Biochemist: This site on a NUDIX domain-containing protein from Chloroflexota mixes tryptophan rings with charged side chains and a glycine-rich loop. How does a minibinder cover the greasy parts without stranding polar groups away from water?

The target is: MDQGGGRTWDGRPVSPEPPYGATVVVYRRGVGGVEFLVLHRAHEGVGYEGEWAWTPPSGARYPGEPIEECAARELREETGLTLPLERTGYGDERWYVYMAEAEPGDEVRLGEEHDRCEWVGAEEAIRRCLPEQVSAPLRSVARDLEVDGC

The starting binder is: MRKPVKSTLSQTPDGFYQTTEDGKPLEGPPYSLTIEISGDATEEELDRLERESKEELFEAMRNADNFFEAWNLYQMTRGSKKLIKEFRESQ

Folding the sequences together gives this model.
Amino acid sequence: MDQGGGRTWDGRPVSPEPPYGATVVVYRRGVGGVEFLVLHRAHEGVGYEGEWAWTPPSGARYPGEPIEECAARELREETGLTLPLERTGYGDERWYVYMAEAEPGDEVRLGEEHDRCEWVGAEEAIRRCLPEQVSAPLRSVARDLEVDGC
Amino acid sequence: MRKPVKSTLSQTPDGFYQTTEDGKPLEGPPYSLTIEISGDATEEELDRLERESKEELFEAMRNADNFFEAWNLYQMTRGSKKLIKEFRESQ
């Protein structure tokens, strides 16, 4: 039988079966166009702006947890948001990418892993979320939303 | 004197990592990082170890083939920092 899966840095179990987790690209429509929610990770300190400083919401799946529930749970744990999720065609068999539209009045309440967040346009989100593996879902969803004029 | 540490963080075959306390990496690919701290390590030595392990892991993350692999290596940066923190806090 399965001998167990991996674990996160703080010891939480991760599914031994793919997909292992999900990213949720959260966007909203503002007067200046589409904006994306990016989260600043607390791990390297408030002033750190290098690779993996900024990411969209994301996290790992528990053993036996349906992937859609994982995406919703991680979104809520990291941002306090509960939003309808749409599965995208992006990502791969190991890691799914969802998108979710927030309303202007939705309030972000960060969990312990993040110390601040911002709503930024597509170009800035892609520039800030490094390296390419981090920015790829933002770039893909931005293209789908036809935000190149924003 | 604080208890010495010899722990290896190894990626598992299914893409996550496991910590072994005997210093032996898991068999097979892809990546392992061993954290070894003598019982008399100074704060300067611990700071250097933290910086160097982070730099090594970020290099691996930059070269990862996909998001999941990079994410897993990122978890190892948290794991290595945790090991050093626990050493600092040990009696």

Structural biologist: We can compare each mutant with the template, meaning the best design so far. Every structure and binding rank here is predicted, not measured. Substitutions carry forward only when a mutant ranks higher.

Biochemist: What does Met61 to His do in the binder's first helix?

Structural biologist: It ranks far lower. Methionine lies against target Trp52, whereas the histidine mutant cannot be placed reliably. A rigid, polar ring may fit poorly where a flexible, nonpolar chain sits.

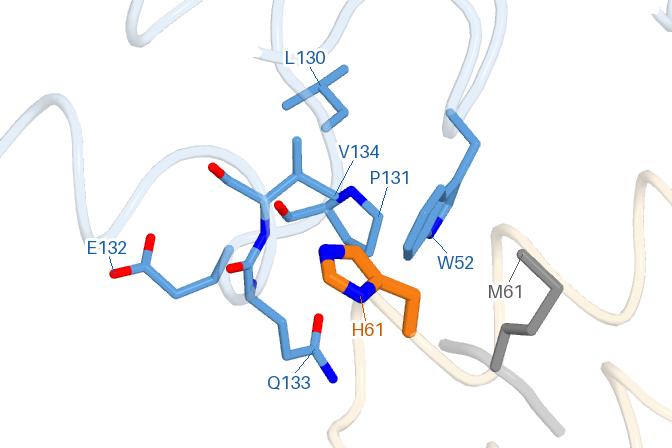
Met61 to His, overlaid on the template's pose, with the old side chain gray, the new one orange and target residues, including Trp52 and Pro131, blue. Throughout, dashed lines are the polar contacts of just the one model drawn; a bond that most other predictions lack is treated as absent in the text.

Biochemist: And Tyr17 to Val, in the second strand?

Structural biologist: The rank hardly moves. Valine gives up tyrosine's contact with target Trp9, and binder Phe16 leaves target Val14 and Tyr20, so those contacts seem dispensable.

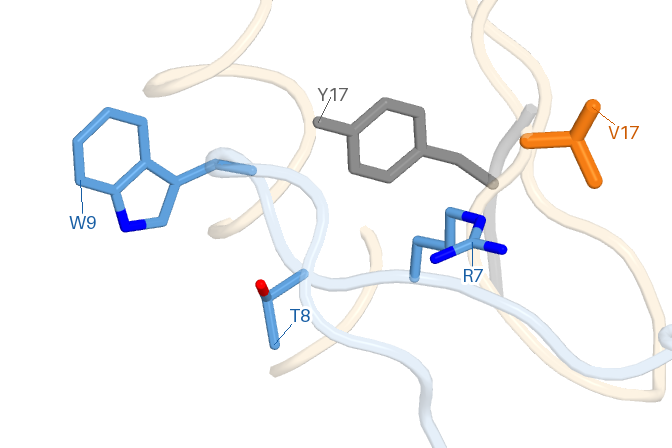
Tyr17 to Val beside target Arg7, Thr8 and Trp9.

Biochemist: What about Lys54 to Phe in the first helix, with Tyr74 to Thr and Arg78 to Lys in the second?

Structural biologist: That mutant ranks lower. Phe54 still touches target Glu44 but cannot form lysine's salt bridge. Thr74 keeps target Trp52 while losing Arg41 and His43. Lys78 retains the salt bridge to target Glu113, but not the hydrogen bond to His43. Any of these losses could contribute.

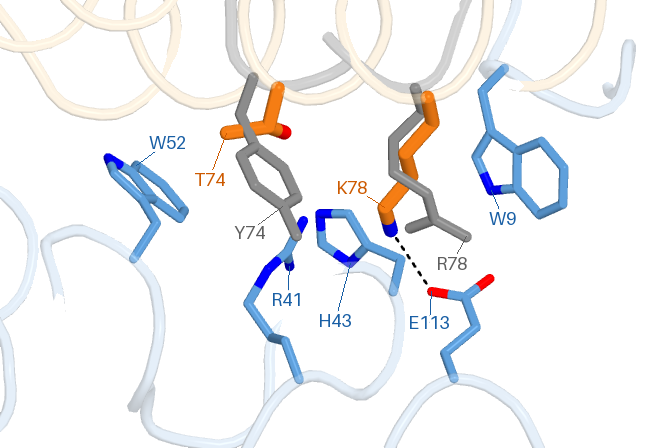
Arg78 to Lys and Tyr74 to Thr among target Trp9, Arg41, His43, Trp52 and Glu113.

Biochemist: How does Arg78 to Ile fare alone?

Structural biologist: It ranks much lower, with no dependable bound model. Arginine rests against target Trp9, hydrogen bonds to His43 and pairs with Glu113. Isoleucine offers neither the reach nor the charge, which probably explains the drop.

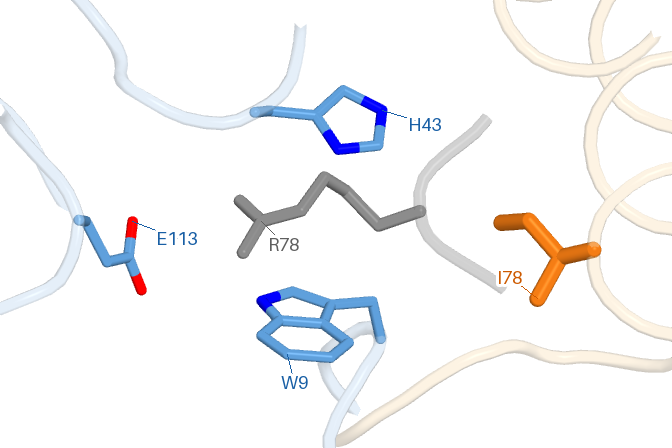
Arg78 to Ile, overlaid on the template's pose, near target Trp9, His43 and Glu113.

Biochemist: And Lys54 to Arg?

Structural biologist: It ranks about level with the template. Arginine preserves the salt bridge to target Glu44 and adds a hydrogen bond to Tyr48, while binder Tyr17 gains a backbone hydrogen bond with target Arg7. Such bonds may merely replace ones made with water.

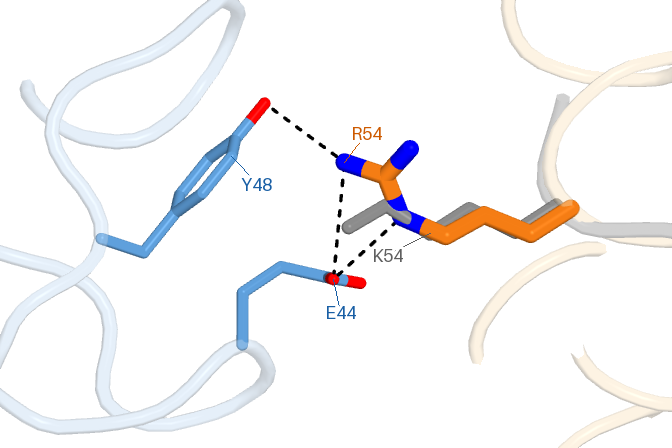
Lys54 to Arg with target Glu44 and Tyr48.

Biochemist: What happens with Gln75 to Ile, in the second helix?

Structural biologist: The mutant ranks far lower. Glutamine hydrogen bonds to the backbone of target Trp9; isoleucine just leans on Thr8. Contacts shift elsewhere too, including a new salt bridge from binder Glu69 to target Arg94, but the likely cost is depriving a backbone group of its partner.

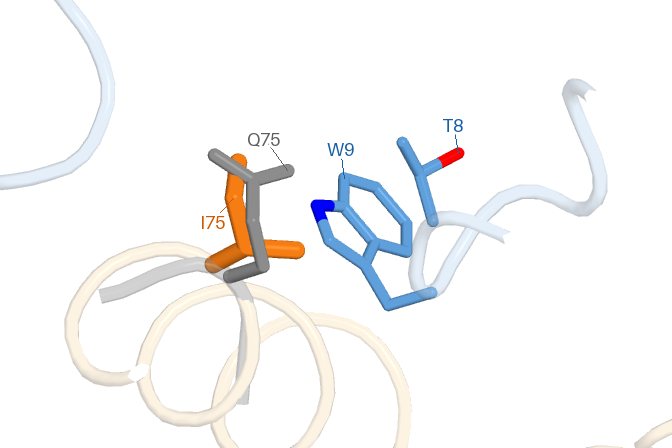
Gln75 to Ile beside target Thr8 and Trp9.

Biochemist: And Ala70 to Tyr, in the same helix?

Structural biologist: This ranks far lower as well. Alanine only grazes target Trp52, and tyrosine yields no trustworthy placement of the binder. I infer that there is too little room for a ring.

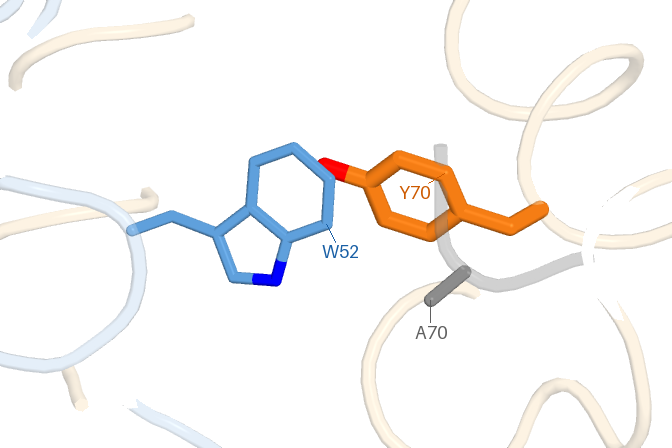
Ala70 to Tyr, overlaid on the template's pose, next to target Trp52.

Biochemist: Further along that helix, what about Lys81 to Leu?

Structural biologist: It ranks higher and becomes the template. Lysine touches target His43 and hydrogen bonds to its backbone, while leucine only brushes Glu44. Elsewhere, binder Phe16 trades target Gly6, Val14 and Tyr20 for Thr8 and a backbone hydrogen bond with Arg7, and binder Met61 gains target Pro131. The benefit may come from that resettling, or from leucine's preference for helices.

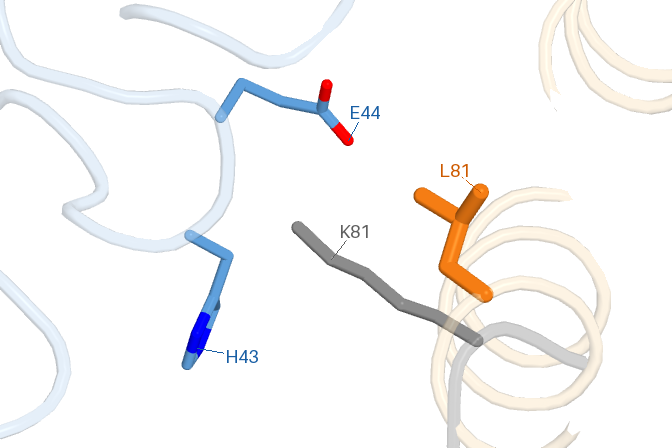
Lys81 to Leu near target His43 and Glu44.

Biochemist: What does Thr12 to Tyr do in the first strand?

Structural biologist: The rank is essentially unchanged. Neither residue holds a lasting contact with the target, and small exchanges along its loop from Gly6 to Trp9 seem to cancel out.

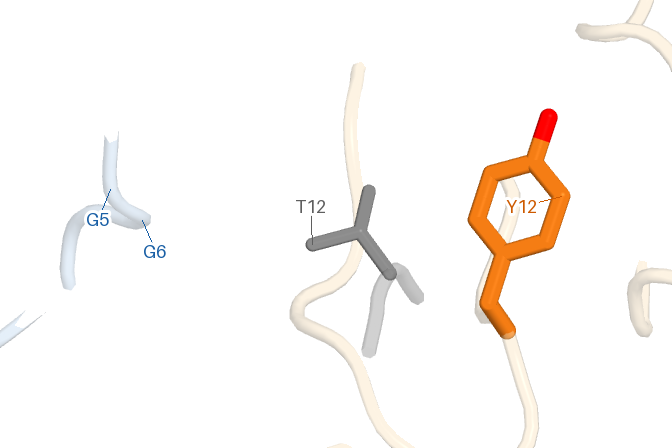
Thr12 to Tyr with target Gly5 and Gly6.

Biochemist: And Gly79 to Ala, in the second helix?

Structural biologist: That ranks higher, so Ala79 joins Leu81 in the template. Both glycine and alanine skim target Trp9, so the contacts don't explain it. Alanine may steady the helix by limiting backbone freedom.

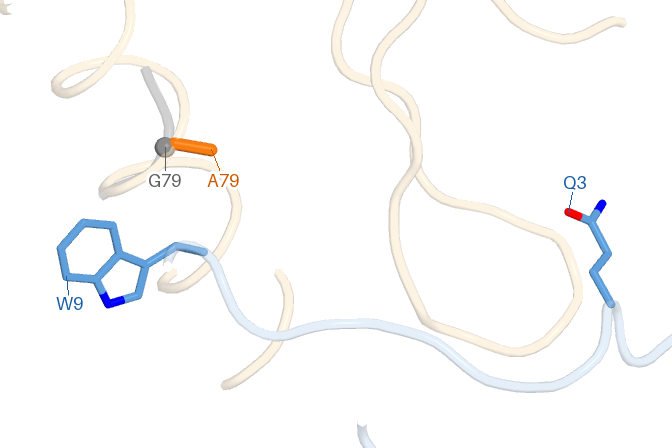
Gly79 to Ala with target Gln3 and Trp9.

Biochemist: How about Trp71 to Arg, also in that helix?

Structural biologist: It ranks lower. The binder's tryptophan spans target Thr8, Trp52, Ala60 and Trp95, but arginine keeps only the tryptophans. A narrow, charged side chain probably fills this largely nonpolar space less well.

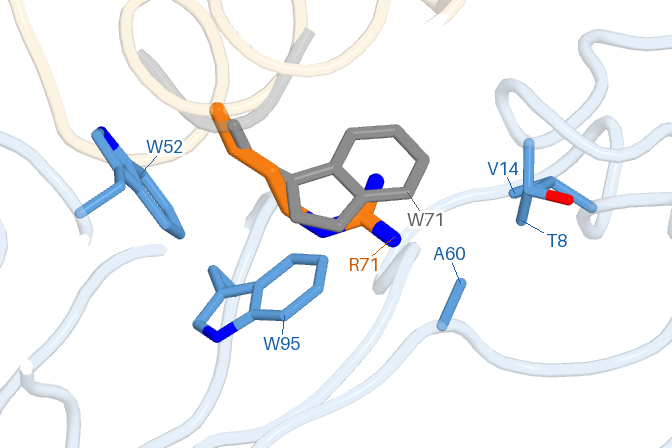
Trp71 to Arg among target Thr8, Trp52, Ala60 and Trp95.

Biochemist: Suppose Asp14 to Asn, in a loop, comes with Phe68 to Tyr and Lys82 to Gln in the second helix?

Structural biologist: Together they rank lower. Where aspartate makes only glancing contacts, Asn14 hydrogen bonds to the target backbone at Gly6, Val14 and Ser15. Tyr68 keeps target Tyr20, Arg94 and Trp95, and Gln82 keeps target Trp9. These contacts neither explain the drop nor single out a substitution.

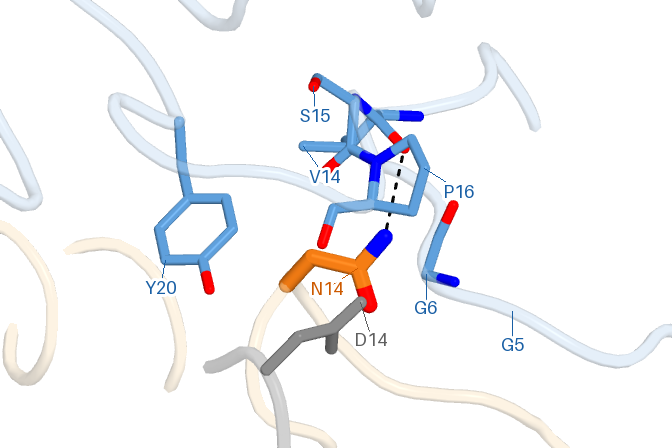
Asp14 to Asn, with the old binder overlaid on the new pose, near target Gly6, Val14, Ser15 and Tyr20.

Biochemist: What about Trp71 to Leu?

Structural biologist: Leucine ranks lower. Like arginine, it holds target Trp52 and Trp95 but loses Thr8 and Ala60. Binder Ala70 and Tyr74 also lose target Trp52 and Arg41, respectively. Being nonpolar is apparently not enough without the breadth of tryptophan's rings.

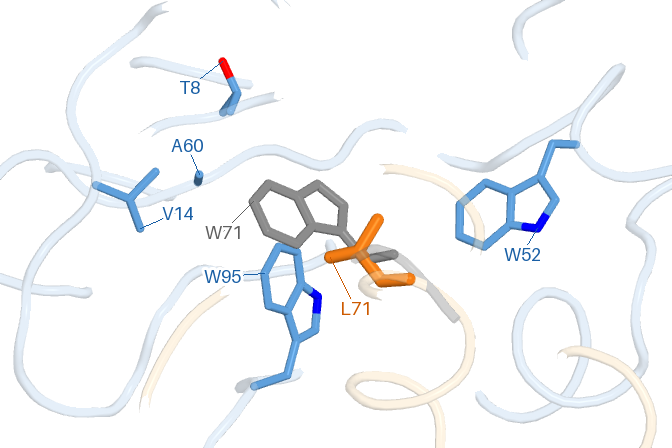
Trp71 to Leu among target Thr8, Trp52, Ala60 and Trp95.

Biochemist: And Met61 to Arg with the loop substitutions Pro13 to Gln and Asn66 to Leu?

Structural biologist: The combination ranks far lower and gives no reliable complex. In the template, Pro13 has no stable target contact, Asn66 grazes target Asp92, Arg94 and Gln133, and Met61 nestles against target Glu51, Trp52 and Pro131. A bulky polar residue at 61 is suspect, given the histidine result, but its effect isn't isolated here.

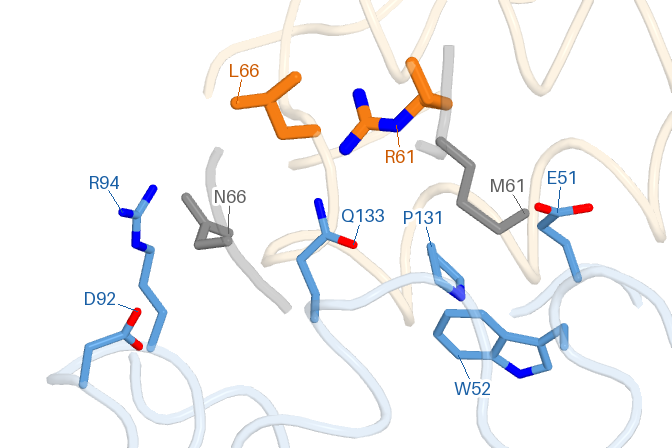
Met61 to Arg and Asn66 to Leu, overlaid on the template's pose, near target Trp52, Arg94, Pro131 and Gln133.

Biochemist: What does Phe67 to Leu do, early in the second helix?

Structural biologist: It leaves the rank about the same. Leucine keeps target Trp95 and Val134 and exchanges Trp52 for Gln133, suggesting that nonpolar bulk suffices here without a ring.

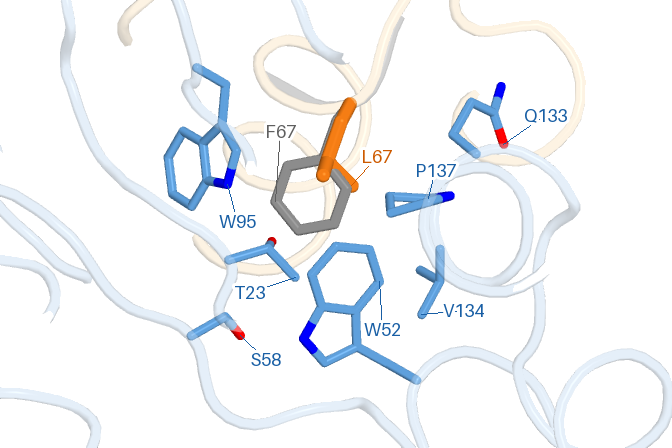
Phe67 to Leu with target Trp52, Trp95, Gln133 and Val134.

Biochemist: And Met61 to Ala?

Structural biologist: It roughly ties with the template. Methionine's packing against target Glu51, Trp52 and Pro131 gives way to a hydrogen bond from alanine's backbone to target Gln133. Binder Phe58 picks up target Trp52 as binder Trp71 releases it. A small residue seems to let its neighbors compensate.

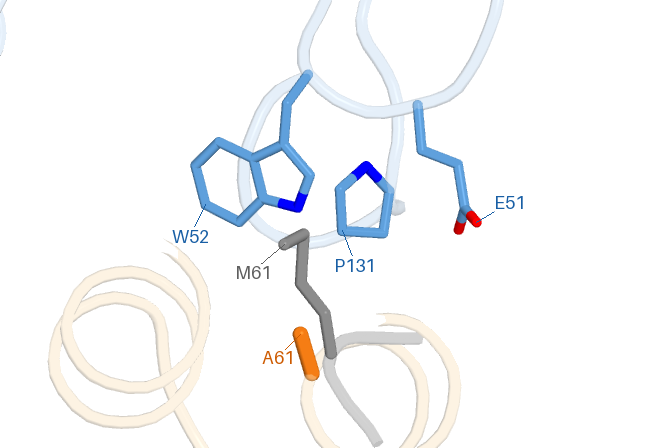
Met61 to Ala beside target Glu51, Trp52 and Pro131.

Biochemist: What if Met61 to Ala comes with Ser10 to Tyr and Gln11 to Val in the first strand?

Structural biologist: This mutant ranks higher, and all three enter the template. Ala61 makes the same trade as before, and binder Phe16 gains target Trp9. Positions 10 and 11 have no persistent target contact before or after. Since Ala61 alone is neutral, the strand pair appears to matter, perhaps because tyrosine and valine favor strands, though neither can be credited separately.

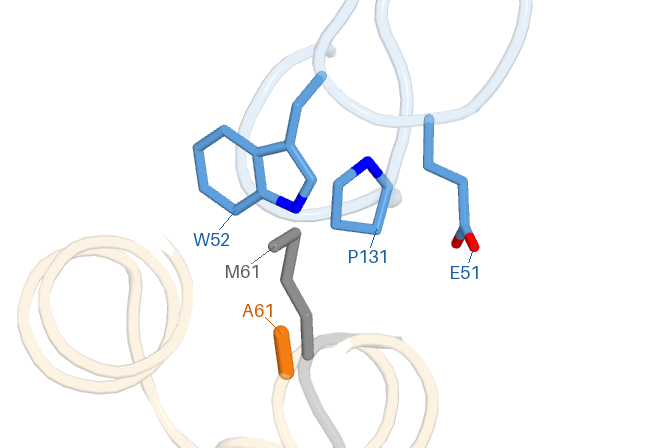
Met61 to Ala in the combined mutant, with target Glu51, Trp52 and Pro131.

Biochemist: How about Leu26 to Pro in a loop, with Phe58 to Tyr and Ala61 to Ser in the first helix?

Structural biologist: There is no real change in rank. Pro26 loses leucine's faint contact with target Gly4 and Gly5. The new hydroxyls add hydrogen bonds, Tyr58 to target Glu44 and Ser61 to target Trp52, while both positions keep their earlier contacts. The cost of shedding water, or packing lost elsewhere, may offset those bonds.

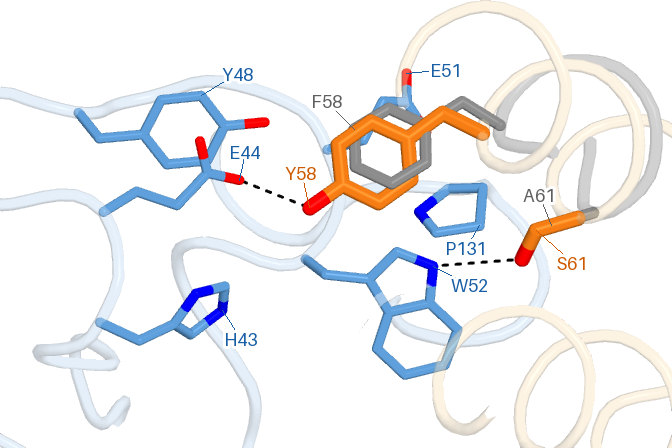
Phe58 to Tyr and Ala61 to Ser near target Glu44, Glu51 and Trp52.

Biochemist: Which design is best overall?

Structural biologist: The one carrying Ser10 to Tyr, Gln11 to Val, Met61 to Ala, Gly79 to Ala and Lys81 to Leu. It ranks far higher than the start, and its interface is confidently predicted.

Its sequence is: MRKPVKSTLYVTPDGFYQTTEDGKPLEGPPYSLTIEISGDATEEELDRLERESKEELFEAARNADNFFEAWNLYQMTRASLKLIKEFRESQ

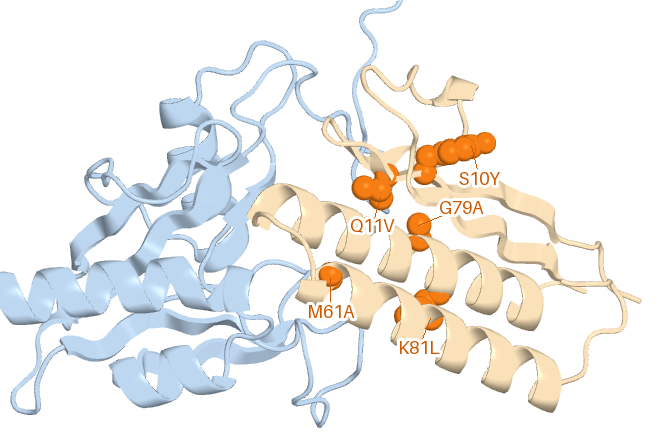
The final complex, with the target pale blue, the binder pale orange and side chains that differ from the start as orange spheres.

Biochemist: So what does this target want from a binder?

Structural biologist: The predictions favor a second helix with a broad nonpolar face. Binder Trp71 reaches target Thr8, Ala60 and Trp95, and position 67 takes Phe or Leu against target Trp95 and Val134. Binder Phe68 and Tyr74 extend that face toward target Tyr20 and Trp52, though neither is varied alone.

Around it, they favor keeping binder Gln75 for the backbone of target Trp9, Arg78 alongside that tryptophan, and Lys or Arg at 54 opposite target Glu44. They also favor Ala79, Leu81 and the Tyr10 and Val11 pair in the binder, possibly as support for its fold.

They argue against a large ring at binder position 70, a bulky polar residue at 61, a smaller side chain at 71, and isoleucine in place of the polar residues at 75 or 78.